# Recognizing a helix and its flanking loops on a MoaD/ThiS family protein

A surface that mixes charged side chains, small hydrophobic patches and exposed backbone poses an awkward problem: a partner must cover the nonpolar atoms while replacing the water it strips from the polar ones. Here an antibody Fv faced such a surface on a MoaD/ThiS family protein from Desulfatirhabdium butyrativorans.

Target sequence: MQITIEFLGLTSLSKALGKSILAELTDNSSVSDMIRWLVARHGKKTSDSLLDSTGQVDDTIQVIVNDEGFLRRDLWPDRLLKNGDTVKLMLLVGGG

Starting Fv: VH: QVQLVETGGGLVQPGGSLRLSCEASEITISEYVMTWVRQAPGKGLEWVSLIFLEGYTKLSDSLKGRFTVSRDNSKNTMNLEMNSLRAGDTAVYYCARDSISGFGGMDVWGQGTTVTVSS VL: AIQLTQSPSSLSASVGDRVTITCQATHDISYYLNWYQQKPGKAPKLLIYDASKLHTGVPSRFSGSGFGTTFTFTISSLQPEDIATYFCHQDNYLRQIFGPGTKVEIK

All structures and binding outcomes here were computed rather than measured. Numbering runs sequentially along each chain, not by an antibody scheme, and residues without a heavy-chain or light-chain label belong to the target.

In the starting model, heavy-chain CDR-H2 covered the end of a helix, from Val39 to Lys44. Light-chain CDR-L3 lay along the loop from Leu51 to Gly55, and both chains met Arg36. Each round mutated the incumbent, the best design so far, and was judged against it.

## Round 1

With heavy-chain valine 33 to tyrosine and light-chain aspartate 28 to asparagine, the predicted hold on the target loosened greatly. Heavy-chain Val33 had rested against Ala40, and light-chain Asp28 had made a backbone hydrogen bond to Gln56. The variant could not be placed reliably. Crowding by the tyrosine was a plausible cause, but the mutations were not separated.

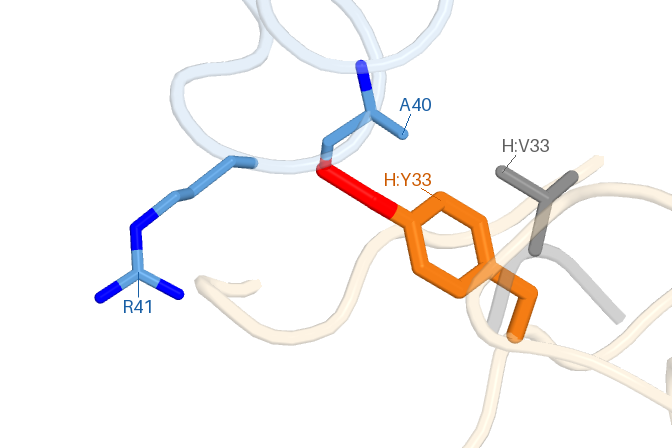
Heavy-chain valine 33 to tyrosine near Ala40 and Arg41, with the old side chain gray, the new one orange and target residues blue. Only one of the repeated predictions is pictured each time, with dashes for its possible hydrogen bonds; a bond that most other predictions lack is treated as absent in the text.

## Round 2

Light-chain tyrosine 93 to glutamine was assessed, and the verdict was a loss of predicted affinity. The tyrosine had lain against Arg36, Val39 and Leu51 while its backbone hydrogen-bonded to that of Gly55. Glutamine kept only the Arg36 contact, although light-chain Leu94 gained one with Ser47. A flexible amide apparently covered this largely nonpolar patch less well than a ring.

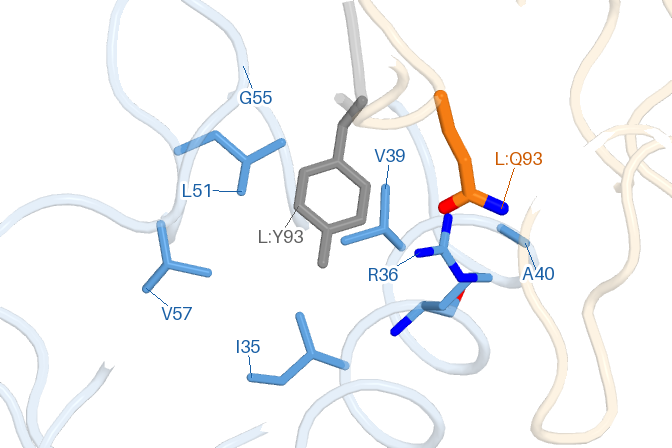
Light-chain tyrosine 93 to glutamine among Arg36, Val39, Leu51 and Gly55.

## Round 3

With light-chain aspartate 50 to tryptophan and light-chain asparagine 92 to tyrosine in place, modelled binding was far weaker than the incumbent's. The aspartate had formed a salt bridge with Arg36 and a hydrogen bond to Ser32, despite the nearby like charge of Asp33. The asparagine had hydrogen-bonded to the Thr54 backbone. No dependable complex emerged, and either aromatic replacement could have been responsible.

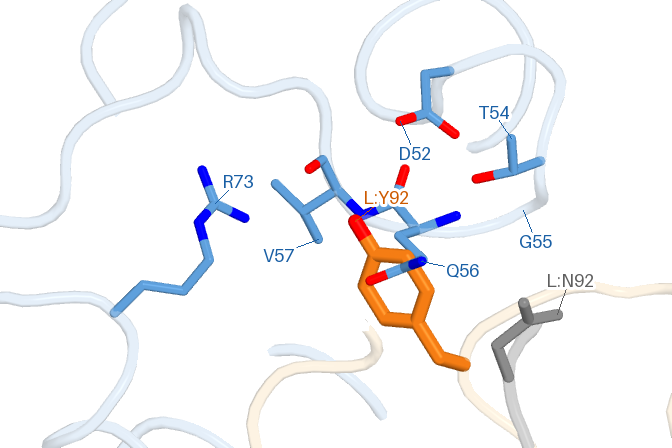
Light-chain asparagine 92 to tyrosine, overlaid on the earlier pose near Thr54, Gly55 and Gln56.

## Round 4

Once heavy-chain glutamate 54 to aspartate and heavy-chain glycine 102 to alanine went ahead, the incumbent was outperformed in predicted binding. The shorter acid kept its hydrogen bonds to the Gly43 and Lys44 backbone and added packing against Arg41. The alanine made a backbone hydrogen bond to Arg36 where glycine had no lasting contact, perhaps by stiffening CDR-H3. Heavy-chain Phe103 also settled against Arg36. Both mutations were carried forward.

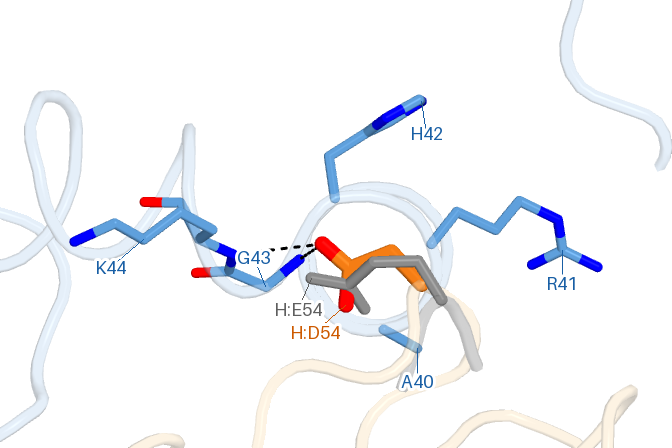
Heavy-chain glutamate 54 to aspartate beside Arg41, His42, Gly43 and Lys44.

## Round 5

Introduced together, heavy-chain serine 101 to arginine and light-chain arginine 95 to proline severely compromised the computed affinity. The serine had only grazed Asp33, Arg36 and Trp37, whereas light-chain Arg95 had hydrogen-bonded to the Ser53 backbone. The variant's placement was uncertain. Proline cannot donate such a bond and might have distorted CDR-L3, but the pairing left the cause open.

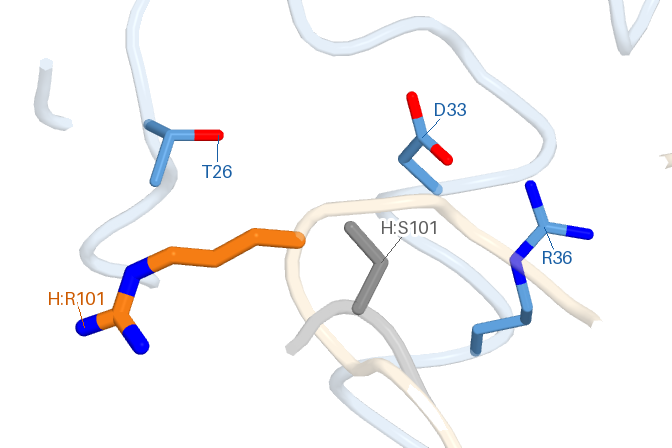
Heavy-chain serine 101 to arginine, superposed on the earlier pose near Thr26, Asp33 and Arg36.

## Round 6

Heavy-chain leucine 53 to glutamate: predicted binding deteriorated sharply against the incumbent. The leucine had leaned on Ala40 and Arg41, with a main-chain hydrogen bond to Ala40. The variant found no convincing orientation, possibly because a carboxylate was costly to desolvate against the alanine's methyl group.

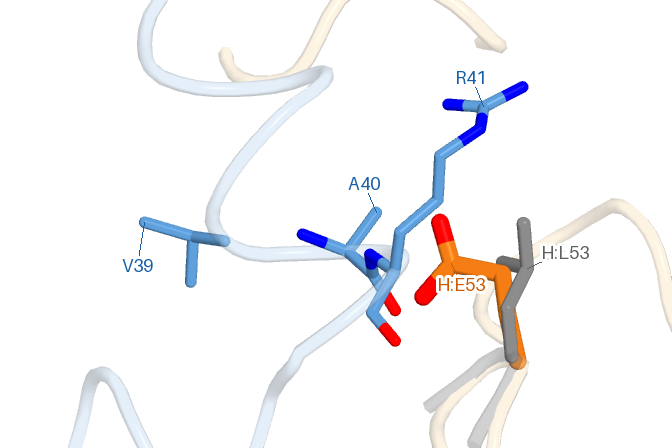
Heavy-chain leucine 53 to glutamate, overlaid on the earlier pose beside Val39, Ala40 and Arg41.

## Round 7

With light-chain arginine 95 to glutamine, the modelled grip slackened greatly. The arginine's hydrogen bond to the Ser53 backbone had looked modest, yet this mutation alone left no trustworthy complex. The reach or charge of arginine may have mattered, either at the target or in shaping CDR-L3.

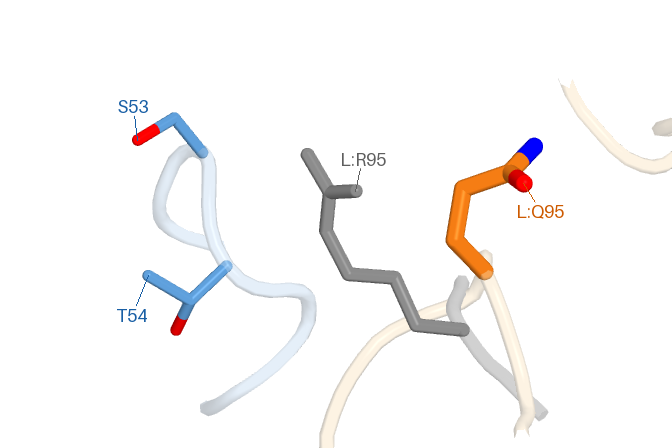
Light-chain arginine 95 to glutamine, set on the earlier pose near Ser53 and Thr54.

## Round 8

For light-chain aspartate 28 to threonine with light-chain asparagine 92 to tyrosine, the computed verdict was a heavy loss. The original residues had engaged neighbouring parts of one loop, at Gln56 and at Thr54 and Gly55. No binding mode was well defined. The recurrence of the tyrosine from round 3 cast suspicion on it without isolating it.

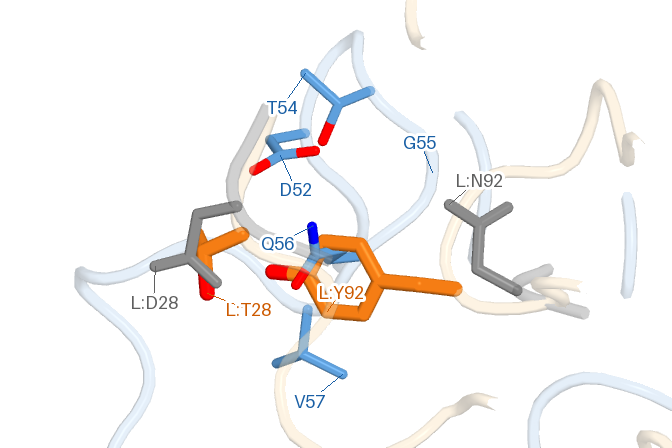
Light-chain asparagine 92 to tyrosine and aspartate 28 to threonine, overlaid on the earlier pose near Thr54, Gly55 and Gln56.

## Round 9

With heavy-chain threonine 57 to isoleucine in place, predicted binding was stronger than the incumbent's, and the mutation was kept. Neither residue touched the target consistently, so the contacts did not explain the gain. An indirect effect on the conformation of CDR-H2 was one possibility.

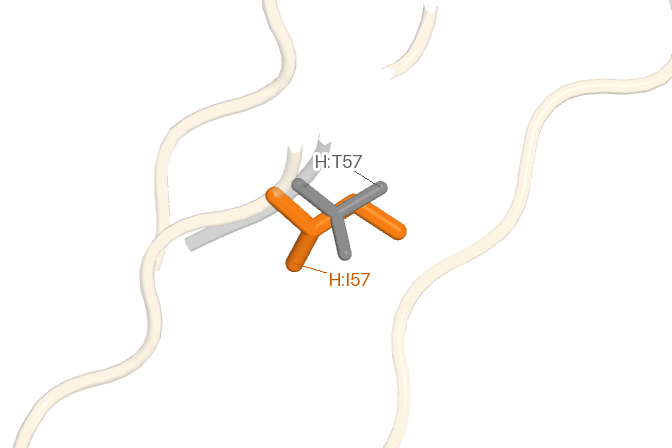
Heavy-chain threonine 57 to isoleucine, with no target residue near enough to draw.

## Round 10

When light-chain tyrosine 32 to arginine and light-chain lysine 53 to tyrosine went ahead, the incumbent remained by far the better predicted binder. The old tyrosine had touched Gln56, and the lysine had hydrogen-bonded to the Pro77 backbone. The Fv now sat differently, with the new arginine reaching Gln62 and Phe70 and the new tyrosine finding no steady partner. These contacts apparently could not replace the original arrangement.

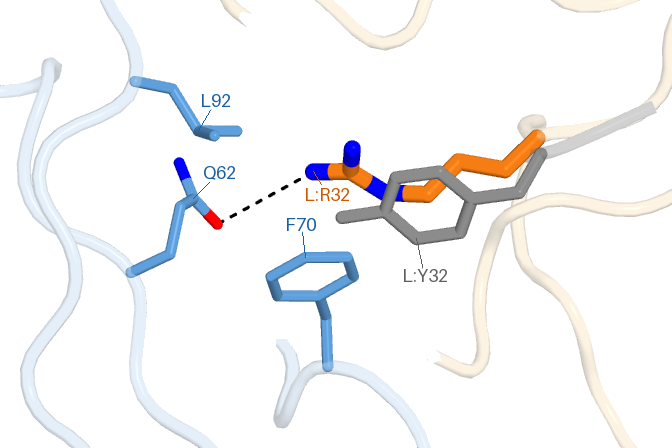
Light-chain tyrosine 32 to arginine near Gln62, Phe70 and Leu92 of the target, with the old binder overlaid on the new pose.

## Round 11

Introducing heavy-chain aspartate 54 to tyrosine and heavy-chain phenylalanine 103 to tyrosine greatly reduced the expected affinity. Heavy-chain Tyr54 lay against the helix end but lacked the aspartate's hydrogen bonds to Gly43 and Lys44. Heavy-chain Tyr103 merely brushed Asp33 and Arg36, where phenylalanine had made a backbone hydrogen bond to Arg36 and covered Val39 and Ala40. Heavy-chain Val33 and Phe52 also lost packing, suggesting that added bulk had disturbed the surrounding fit.

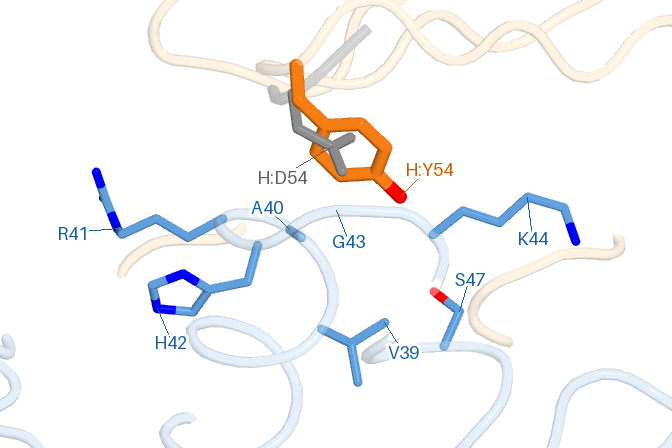
Heavy-chain aspartate 54 to tyrosine beside Ala40, His42, Gly43 and Lys44.

## Round 12

Heavy-chain aspartate 54 to glutamate: modelled binding declined relative to the incumbent. Glutamate kept the bonds to Gly43 and Lys44 but gave up Arg41. Elsewhere, heavy-chain Ala102 lost its bond to Arg36, heavy-chain Tyr56 left Ser47, and heavy-chain Phe103 left Ala40. This reversal isolated one mutation from round 4 and showed that aspartate itself contributed, probably by allowing a closer approach.

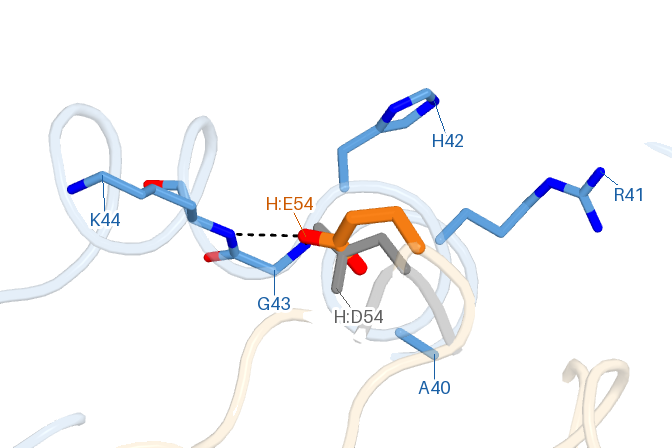
Heavy-chain aspartate 54 to glutamate near Arg41, His42, Gly43 and Lys44.

## Round 13

With heavy-chain leucine 53 to phenylalanine, the predicted hold became much looser. The ring abandoned the leucine's contacts with Ala40 and Arg41, including the backbone hydrogen bond, and lay instead against Arg36, Val39 and Leu51. Together with round 6, this suggested that the position depended on shape as well as nonpolar character.

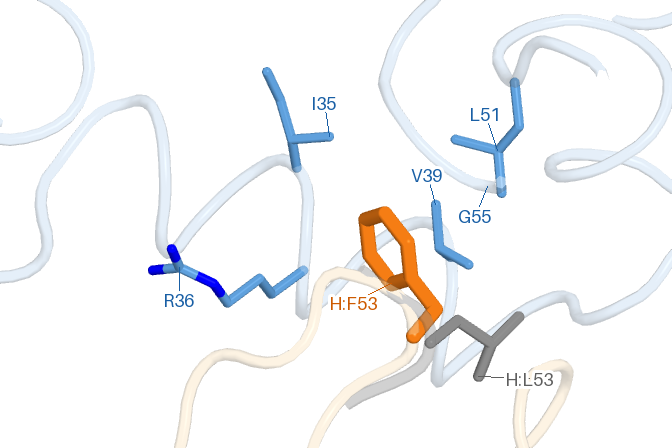
Heavy-chain leucine 53 to phenylalanine near Arg36, Val39 and Leu51, with the old binder superposed on the new pose.

## Round 14

Light-chain isoleucine 29 to glutamine was evaluated, and the verdict was a large loss in computed binding. Isoleucine had only skimmed Gln56, and glutamine made no persistent contact. Yet the Fv shifted, and heavy-chain Ala102 and Phe103 lost their backbone bonds to Arg36. The isoleucine probably supported CDR-L1 from within, a role poorly suited to a polar amide.

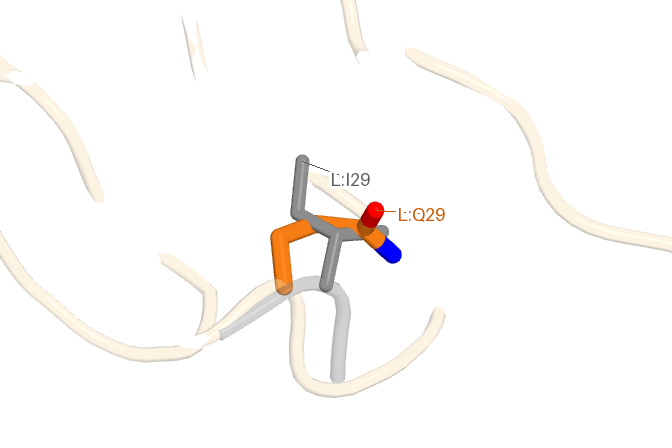
Light-chain isoleucine 29 to glutamine, with the old binder laid over the new pose and no target residue within drawing range.

## Round 15

With light-chain isoleucine 29 to leucine and light-chain tyrosine 93 to isoleucine in place, binding was predicted to be far weaker than the incumbent's. The first position had scarcely met Gln56, while the second had spanned Arg36, Val39 and Leu51 and bonded to Gly55. No credible pose resulted. Loss of the ring was consistent with round 2, although altered packing within CDR-L1 could also have contributed.

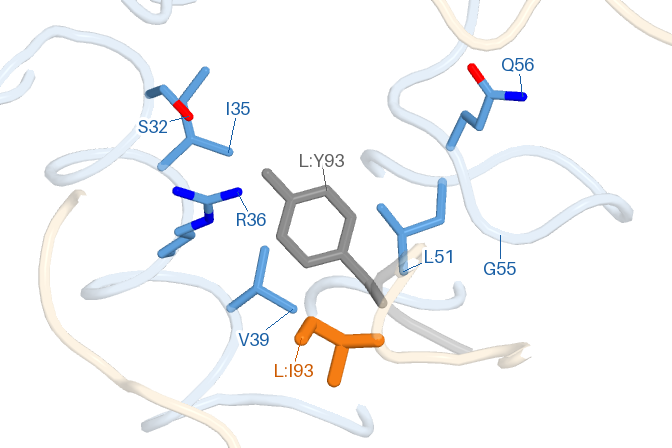
Light-chain tyrosine 93 to isoleucine, overlaid on the earlier pose among Arg36, Val39, Leu51 and Gly55.

## Round 16

After light-chain asparagine 92 to leucine, the incumbent was still much the better binder in the model. Asparagine had hydrogen-bonded to the Thr54 backbone while resting on Gly55, and the variant could not be positioned with confidence. Because leucine is similar in size but has no polar side-chain atoms, the lost bond was a likely cause.

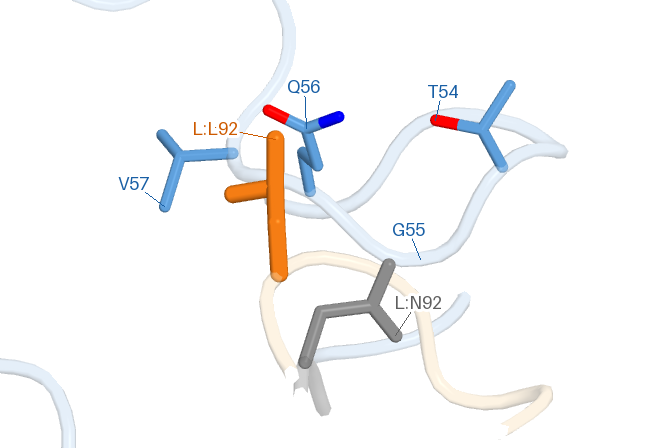
Light-chain asparagine 92 to leucine, set on the earlier pose beside Thr54, Gly55 and Gln56.

## Round 17

Introduced into the Fv, heavy-chain serine 101 to arginine and light-chain asparagine 92 to serine improved the predicted affinity. The arginine turned a glancing contact with Asp33 into a salt bridge, while light-chain Ser92 preserved the Thr54 hydrogen bond and Gly55 packing. Light-chain Ile2 replaced light-chain Arg95 in packing against Thr54. Both mutations were retained, though their separate contributions were unknown. The result also pointed to proline as the likelier problem in round 5.

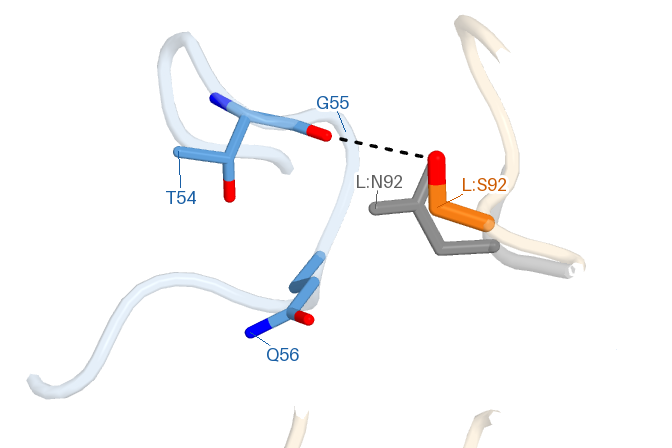
Light-chain asparagine 92 to serine beside Thr54, Gly55 and Gln56.

## Round 18

Light-chain serine 92 to tyrosine: computed binding fell far below the incumbent's. Serine had fitted against Gly55 and bonded to Thr54, whereas tyrosine gave no reliable complex. Now tested alone, the ring seemed too bulky to bring its hydroxyl to the same backbone, which could also account for rounds 3 and 8.

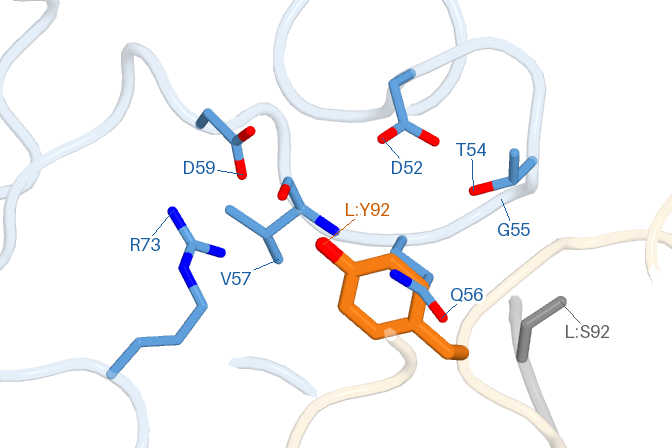
Light-chain serine 92 to tyrosine, superposed on the earlier pose near Thr54, Gly55, Gln56 and Arg73.

## What the target asked of a binder

The best design came from round 17 and was predicted to bind far better than the start, with a confidently modelled interface. It carried heavy-chain Asp54, Ile57, Arg101 and Ala102, together with light-chain Ser92.

Final Fv: VH: QVQLVETGGGLVQPGGSLRLSCEASEITISEYVMTWVRQAPGKGLEWVSLIFLDGYIKLSDSLKGRFTVSRDNSKNTMNLEMNSLRAGDTAVYYCARDSIRAFGGMDVWGQGTTVTVSS VL: AIQLTQSPSSLSASVGDRVTITCQATHDISYYLNWYQQKPGKAPKLLIYDASKLHTGVPSRFSGSGFGTTFTFTISSLQPEDIATYFCHQDSYLRQIFGPGTKVEIK

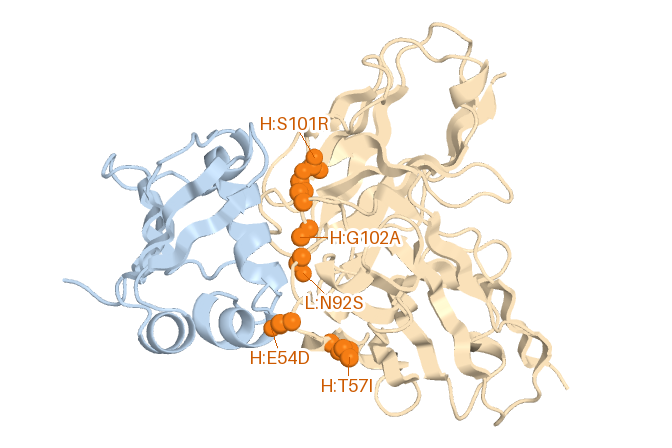
The whole final complex, with the target pale blue, the binder pale orange and side chains that differ from the start as orange spheres.

At the helix end, the predictions favored a compact fit: heavy-chain Val33, Phe52 and Leu53 around Ala40, and a short acid at heavy-chain 54 for the Gly43 and Lys44 backbone. Along the helix, the preferred design paired heavy-chain Arg101 with Asp33 and light-chain Asp50 with Arg36, which also bonded to the backbone of heavy-chain Ala102 and Phe103.

At the adjoining loop, they favored a small hydrogen-bonding side chain at light-chain 92 and a tyrosine ring at light-chain 93 over Val39 and Leu51. They also preferred light-chain Ile29, light-chain Arg95 and heavy-chain Ile57, although none made a steady target contact in the final model.

The predictions argued against glutamate or phenylalanine at heavy-chain 53, longer side chains at heavy-chain 54, and bulky or nonpolar ones at light-chain 92. Every variant that introduced a new aromatic residue fared much worse, suggesting that this surface rewarded close backbone contact more than added bulk.